The starting design was an 85-residue helical minibinder, and its target was an AMP-binding enzyme C-terminal domain-containing protein from rosids, possibly a single domain of it.

Target sequence: MSSLYHVPPAELEALLLNHPDILDAAVIPFPDKEAGQCPMAYISRKPESDLSQKQVINFISEQVAPYKKIRKVAFIDSIPKTPSGKILRKDLIKLASSKL

Starting design: NRERIKRAIRKRLLALIDAMNEYEDKKEKLSIEEQIKLSEKQYAKAAKVLREMRASGLGSPLAISYARNQMANHARRIRRLRAAQ

Folding the sequences together gives this model.
């Protein structure tokens, strides 16, 4: 019963990119005790930005229904992508997990 | 034993992500000296998980890069904070 699978990652990614300090964003499923999975965001932010996890989560929660809220953030220097620009979600999931 | 090592690495990577977020959430409330100490602690955590990934061969390229970048970022941050004292 995960609410993440009723919300495409692209919707949350597009909202995140509206933030002036966010350069790039990727959303993946992350384990949740209650729902099984919830959204997690990887954020590439401007150099010198003091944008925090709390601020990112609040920014999204003001714009979405409660079940779409992001539960965890990781700040990363760059979002891994293919040469054509597609986000390597499998690699990001592996970073947050001991499995592949 | 291999699976135990994988789980330990996963826990340390997740803890590193959580610790970075804790640092970022709190740093504005900390003195420069406290920020330096916390950054030194984060650097050490990143270095430890990097050493374990390398010793075991069980870290993905992205996980290794993440830990190295966190070490570099905190080293740079410590230098800036010491210059500001």
């Amino acid at each position: 019963m995960s609410s993440l699978y009723h919300v495409p990652p692209a919707e949350l990614e597009a909202l995140l990119l509206n933030h002036p300090d966010i350069l790039d964003a990727a959303v993946i499923p992350f384990p949740d005790k209650e729902a099984g999975q919830c959204p997690m965001a990887y954020i590439s932010r401007k150099p010198e930005s003091d944008l925090s996890q709390k601020q990112v989560i609040n920014f999204i929660s003001e714009q979405v229904a409660p079940y779409k809220k992001i539960r965890k953030v990781a700040f990363i220097d760059s979002i891994p992508k293919t040469p054509s620009g597609k986000i390597l979600r499998k690699d990001l999931i592996k970073l947050a997990s001991s499995k592949l | 034993n291999r699976e135990r090592i994988k789980r330990a690495i996963r826990k340390r990577l997740l803890a590193l992500i959580d610790a970075m977020n804790e640092y970022e959430d709190k740093k504005e409330k900390l003195s420069i000296e406290e920020q330096i100490k916390l950054s030194e602690k984060q650097y050490a955590k990143a270095a430890k998980v990097l050493r374990e990934m390398r010793a075991s061969g069980l870290g993905s390229p992205l996980a290794i890069s993440y830990a190295r970048n966190q070490m570099a970022n905190h080293a740079r941050r410590i230098r800036r904070l010491r210059a500001a004292q």

All structures and binding outcomes here were computed, and none was tested by experiment.

The binder met the target with its first and third helices. On helix 1, Leu14 and Ile17 made hydrophobic contacts, while Asp18, Asn21, Glu24 and Asp25 formed salt bridges or hydrogen bonds. On helix 3, Leu62 and Tyr66 both lay against the target's Leu95. Each mutant was built from and compared with the baseline, the best design up to that point.

## Mutant 1

Asp25 to Ile with Tyr66 to Glu gave a far poorer predicted binder. Asp25 had hydrogen-bonded to the backbone of target Lys54, which an isoleucine side chain cannot do, and glutamate put a charge where a ring had covered target Leu95. Either could have been costly, but the complex could not be modelled reliably.

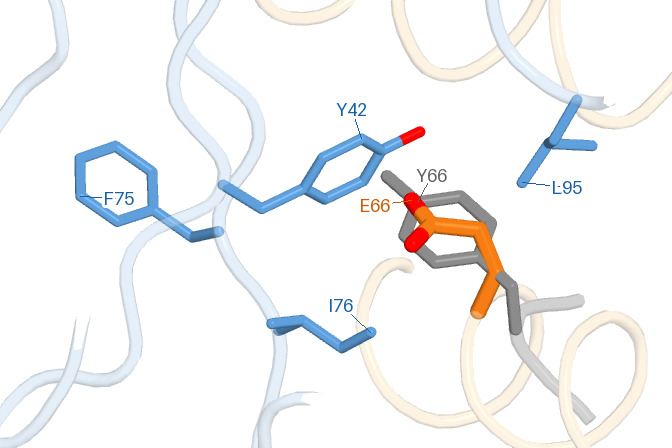
Tyr66 to Glu, with the old side chain in gray, the new in orange, and target Tyr42, Phe75, Ile76 and Leu95 in blue. Here and below, any dashes link polar atoms that lie close in one sampled model; a bond that most other predictions lack is treated as absent in the text.

## Mutant 2

Arg10 to Ser with Asn69 to Arg left predicted affinity about the same, and neither was kept. Ser10 bonded to the backbone of target Ser97, where arginine had rested, and Arg69 replaced a hydrogen bond to target Asp77 with a salt bridge. The new contacts seemed worth roughly as much as the old.

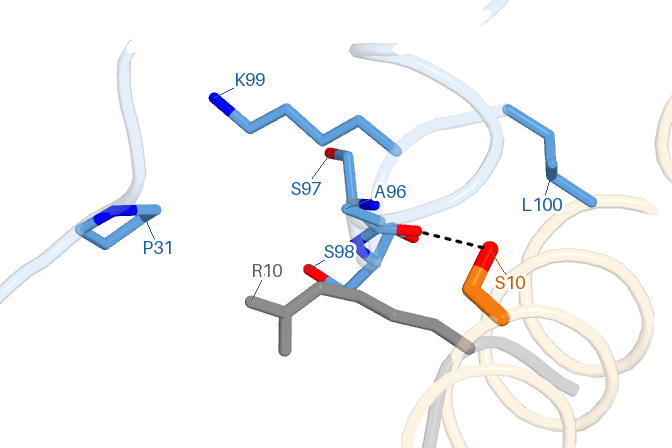
Arg10 to Ser beside target residues Ala96 through Leu100.

## Mutant 3

With Glu24 to Tyr, predicted affinity was higher, and this became the baseline. The salt bridge to target Arg45 gave way to a ring lying against target Arg45, Asp50 and Ser52. Exposed salt bridges often contribute little, and removing a negative charge near Asp50 may have helped.

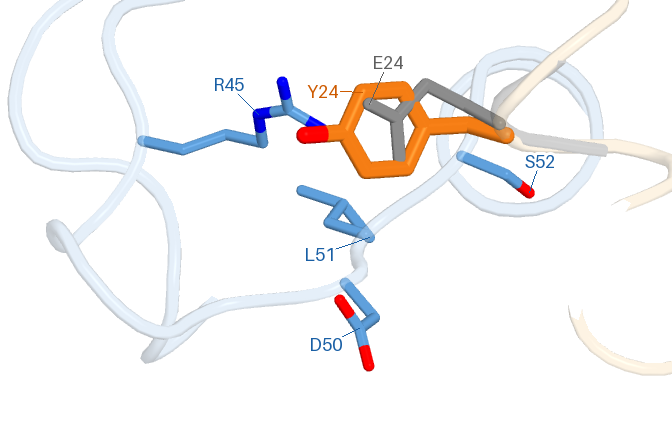
Glu24 to Tyr among target Arg45, Asp50 and Ser52.

## Mutant 4

Ala63 to Gly and Tyr66 to His together made predicted affinity much lower. Tyr66 had covered target Ile76 and Leu95, whereas the smaller, more polar histidine only grazed target Phe75 and Ile76. Position 63 hardly met the target in either form, although glycine may have loosened helix 3.

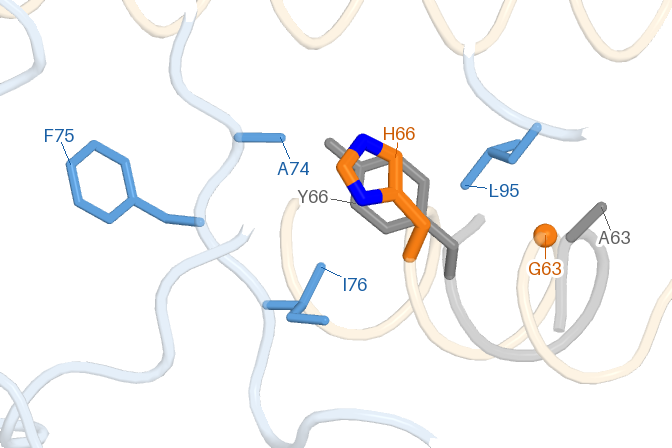
Tyr66 to His and Ala63 to Gly near target Phe75, Ile76 and Leu95.

## Mutant 5

Asp25 to Asn produced a poorer predicted binder. Despite its similar size, asparagine lost the hydrogen bond to the backbone of target Lys54. A charged carboxylate generally accepts a backbone hydrogen bond more strongly than a neutral amide, which probably mattered here.

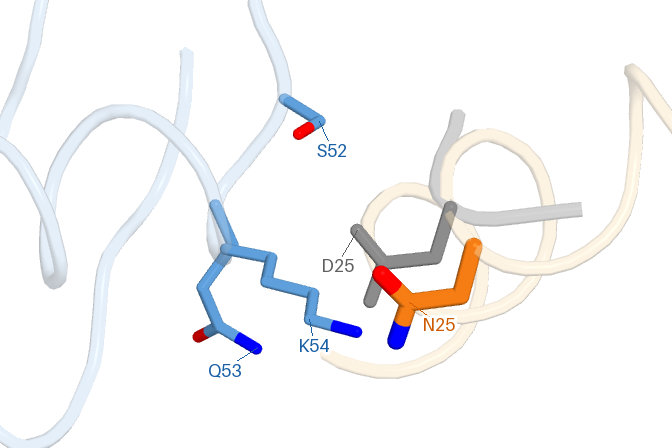
Asp25 to Asn beside target Ser52, Gln53 and Lys54.

## Mutant 6

Leu13 to Ile with Tyr66 to Phe gave a better predicted binder, and both were carried forward. Residue 13 still touched target Leu95, and residue 66 still covered target Ile76 and Leu95, so the contacts did not explain the gain. A ring without a hydroxyl may have suited this nonpolar patch, but neither substitution was tested alone.

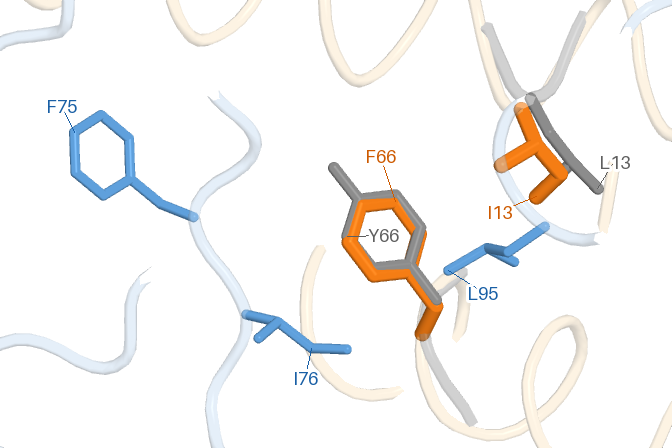
Tyr66 to Phe and Leu13 to Ile with target Phe75, Ile76 and Leu95.

## Mutant 7

After Arg10 to Gln, predicted affinity was essentially unchanged, and the baseline kept arginine. Glutamine gave up hydrogen bonds to the backbone of target Lys99 and Leu100 and only brushed that region. Bonds to a chain end, which is often mobile, may have been worth little.

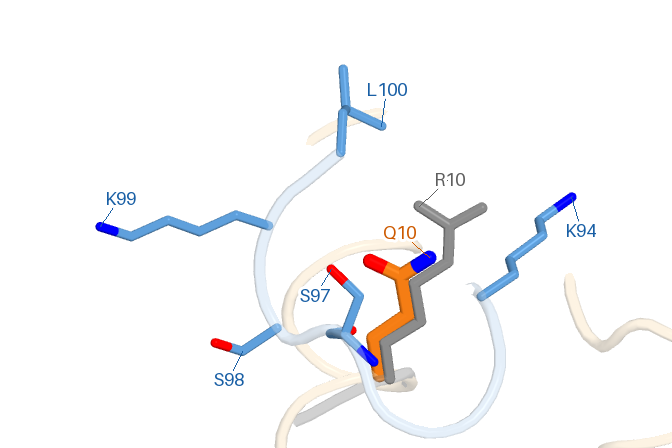
Arg10 to Gln near target Lys94 and Ser97 through Leu100.

## Mutant 8

Ile13 to Leu and Tyr24 to Glu, both reversions, left predicted affinity far lower. Residue 13 stayed against target Leu95. Glu24 recovered its salt bridge to target Arg45 but lacked the ring's packing, and binder Lys27 lost a salt bridge to target Asp50. This again suggested that glutamate suited the site poorly, though Leu13 may have contributed.

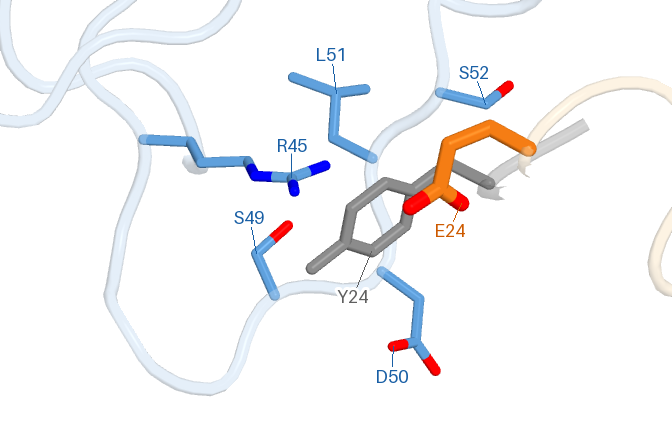
Tyr24 to Glu facing target Arg45, Asp50 and Ser52.

## Mutant 9

Tyr24 to Gly with Asn69 to Gln brought higher predicted affinity, and both entered the baseline. Glycine made almost no contact, while the longer Gln69 reached the backbone of target Asp77 with a hydrogen bond. Elsewhere, binder Arg7 bonded to the backbone of target Leu100, and binder Arg10 settled against target Lys94 and Ala96. The ring at 24 was thus dispensable in this combination, perhaps because the binder seated itself better elsewhere.

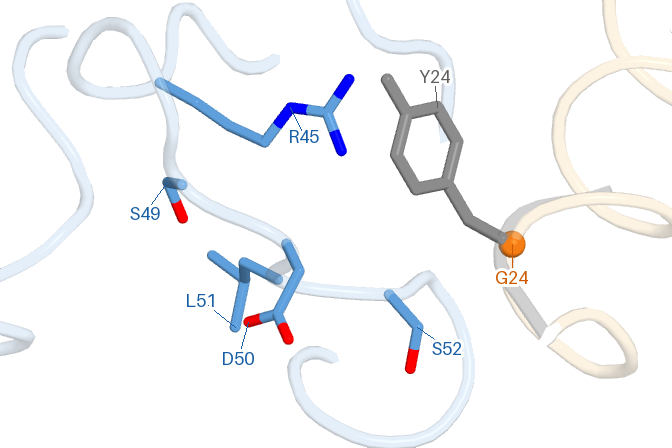
Tyr24 to Gly alongside target Arg45, Asp50 and Ser52.

## Mutant 10

Asp25 to Phe combined with Leu62 to Ala made a much poorer predicted binder. No dependable binding position emerged. The pair removed both the carboxylate that bonded to target Lys54 and most of a side chain nestled among target Pro80, Asp91, Leu92 and Leu95, so their costs could not be separated.

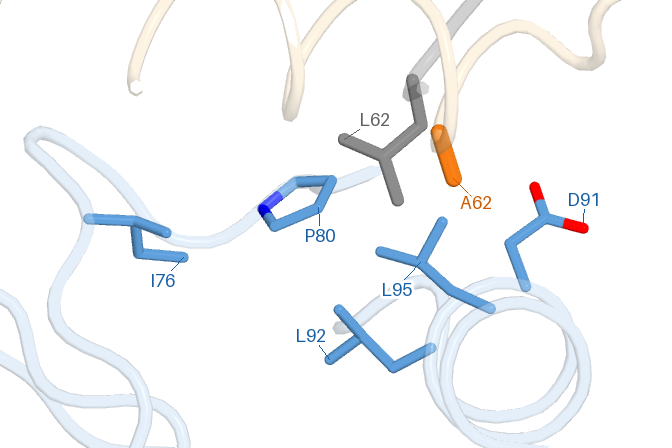
Leu62 to Ala with target Pro80, Asp91, Leu92 and Leu95.

## Mutant 11

Leu62 to Lys alone sent predicted affinity far lower. The binder's placement was again uncertain. The leucine's site on the target was largely hydrophobic, and burying a charged amine there was probably too costly, even with target Asp91 nearby.

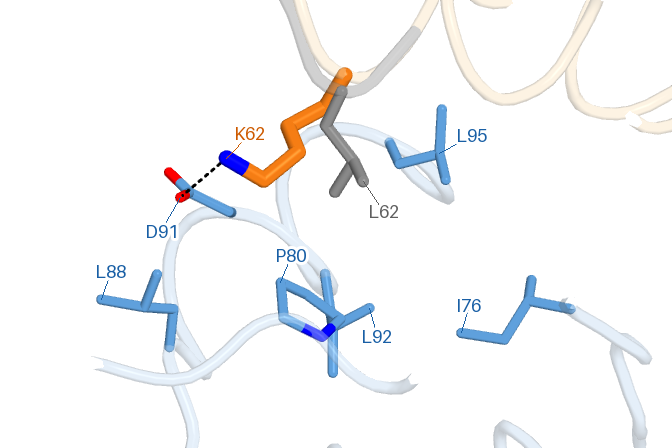
Leu62 to Lys amid target Pro80, Leu88, Asp91, Leu92 and Leu95.

## Mutant 12

With Arg10 to Gln and Lys11 to Arg, predicted affinity was lower. In this baseline Arg10 lay along target Lys94 through Ser97, and both binder residues made backbone hydrogen bonds with Ser97. Gln10 only skimmed the target and Arg11 held no lasting contact. Arg10 may have mattered more since mutant 9 extended its packing.

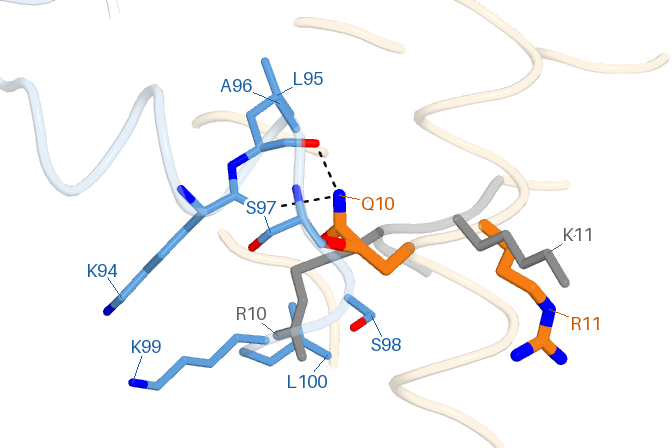
Arg10 to Gln and Lys11 to Arg along target Lys94 through Leu100.

## Mutant 13

Asp25 to Glu with Phe66 to Val yielded a far poorer predicted binder. Glu25 kept the charge but lost the bond to target Lys54, valine scarcely reached target Ile76 and Leu95, and the binder shifted. One side chain was plausibly too long and the other too small.

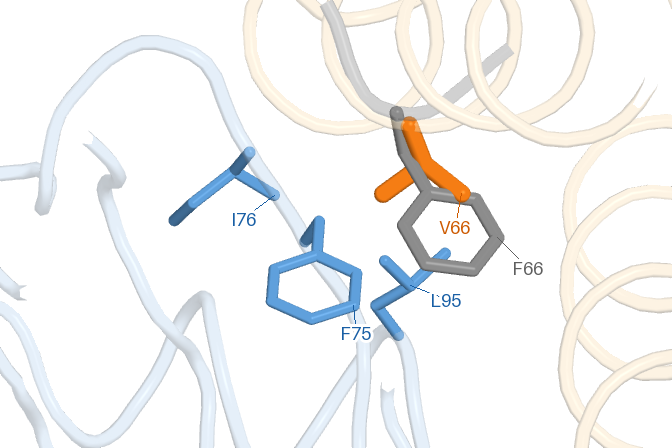
Phe66 to Val near target Phe75, Ile76 and Leu95, with the old binder laid onto the new pose.

## Mutant 14

Lys27 to Pro resulted in much lower predicted affinity. Lysine had only grazed target Asp50, so losing that contact explained little. Proline lacks the backbone hydrogen that a helix needs and may have distorted helix 1, since the distant binder residues Arg7 and Arg10 also lost contacts.

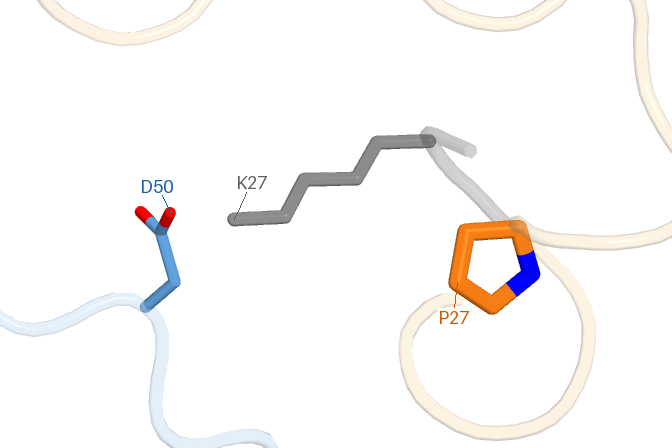
Lys27 to Pro near target Asp50.

## Mutant 15

Asn73 to Tyr made the design a far poorer predicted binder. A marginal contact with target Asp77 became an equally marginal one with target Arg45, while binder Arg7 and Arg10 lost hydrogen bonds to the target's tail. The bulky ring may have disturbed the seating, but the local contacts gave no clear cause.

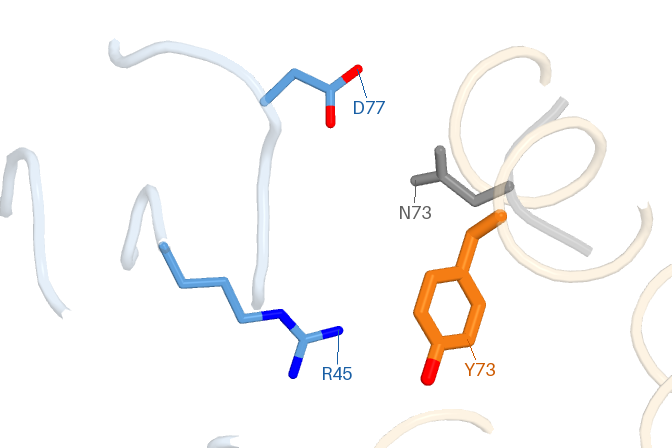
Asn73 to Tyr with target Arg45 and Asp77.

## Mutant 16

When Arg10 to Gln accompanied Asn73 to Tyr, predicted affinity was much lower than the baseline's. Gln10 lost the packing along target Lys94 through Ser97, and Tyr73 again hardly met target Arg45. Tyr73 alone had caused a large drop, so glutamine's share was unclear.

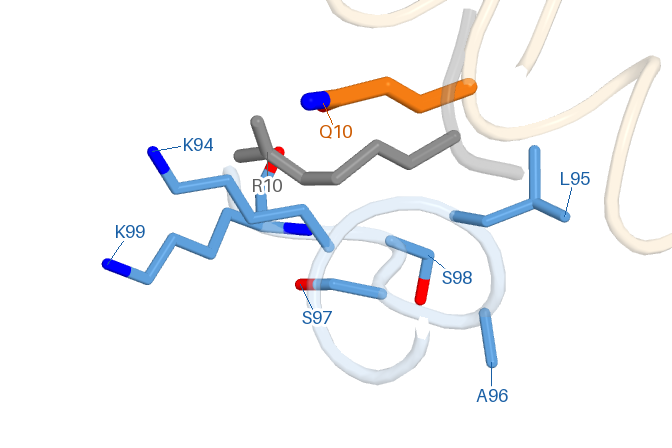
Arg10 to Gln beside target Lys94 through Lys99.

## Mutant 17

Lys11 to Arg gave a comparable predicted binder and was not retained. The hydrogen bond to target Ser97, made through the backbone, survived, and new contacts with target Ser98 and Leu100 brought no evident benefit. This pointed to Gln10, alone or in combination, as the likely problem in mutant 12.

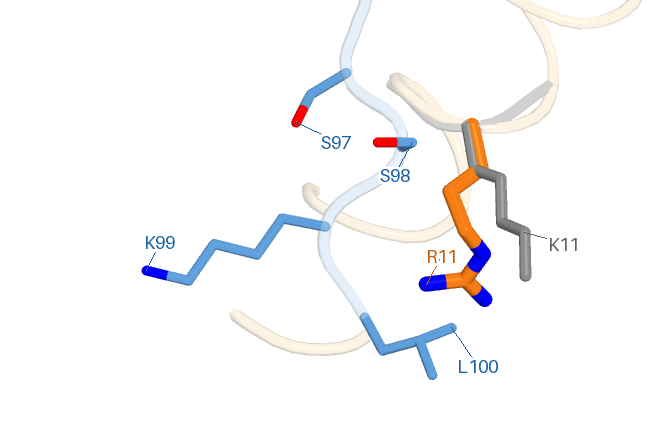
Lys11 to Arg next to target Ser97 through Leu100.

## Mutant 18

Arg10 to Tyr with Leu14 to Ile led to lower predicted affinity. Tyr10 still lay on target Lys94 and Leu95 but no longer on Ala96 or Ser97. Ile14 lost target Phe30 and Lys72, perhaps because isoleucine branches closer to the backbone than leucine. Either loss could have contributed.

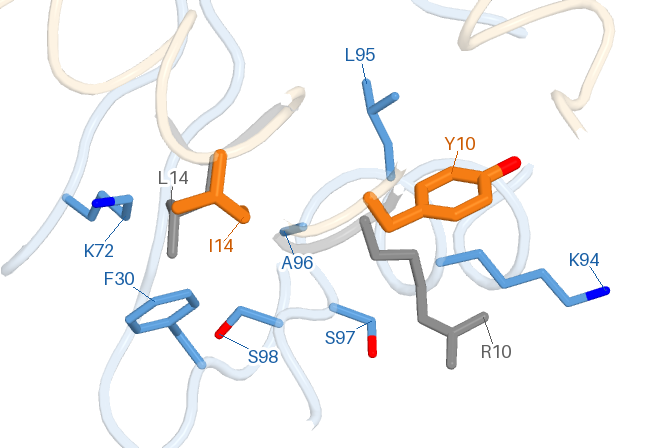
Leu14 to Ile and Arg10 to Tyr with target Phe30, Lys72 and Lys94 through Ser98.

## Mutant 19

Leu14 to Ile paired with Asp18 to Glu gave a much poorer predicted binder. Ile14 again missed target Phe30 and Lys72. Glu18 preserved the salt bridge to that lysine, but its extra length may have nudged helix 1, where Arg7 and Arg10 lost contacts.

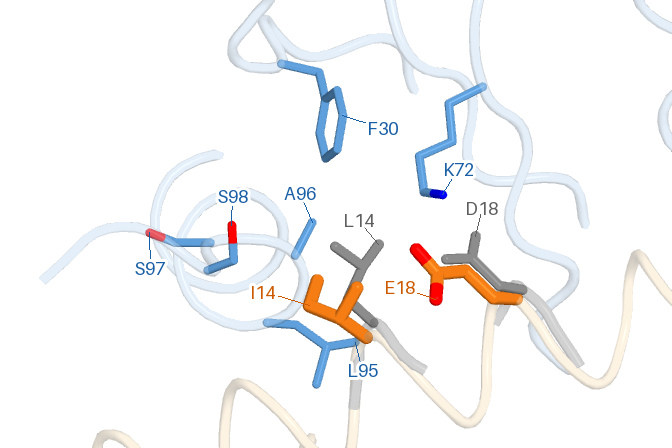
Leu14 to Ile and Asp18 to Glu near target Phe30, Lys72 and Ala96.

## The final design and what the target favored

Mutant 9 was the best overall and a far better predicted binder than the start, with a confidently modelled interface. It carried Leu13 to Ile, Glu24 to Gly, Tyr66 to Phe and Asn69 to Gln.

Final design: NRERIKRAIRKRILALIDAMNEYGDKKEKLSIEEQIKLSEKQYAKAAKVLREMRASGLGSPLAISFARQQMANHARRIRRLRAAQ

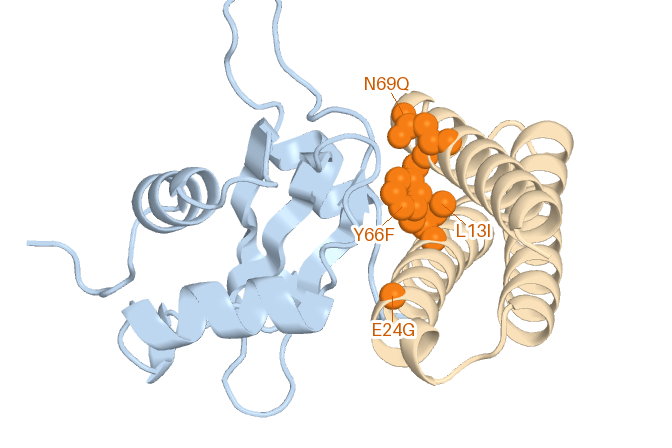
The whole final complex, with the target in pale blue, the binder in pale orange and side chains that differ from the start as orange spheres.

The predictions favored a hydrophobic cluster around target Leu95, made of binder Leu62, Phe66 and Ile13, with binder Leu14 reaching target Phe30 and Lys72. Among polar residues, they favored a short carboxylate at 25 for the backbone of target Lys54. The best design also paired binder Asp18 with target Lys72, binder Gln69 with target Asp77, and binder Asn21, which was never varied, with target Gln53 and Val73. Arginine at 10 appeared useful once it lay along the target's tail, while position 11 accepted lysine or arginine.

The predictions disfavored lysine at 62, asparagine at 25, proline at 27 and tyrosine at 73, along with every combination that put a smaller or charged residue at 66 or isoleucine at 14. At position 24 they preferred designs with uncharged tyrosine or glycine to those with glutamate, despite its salt bridge.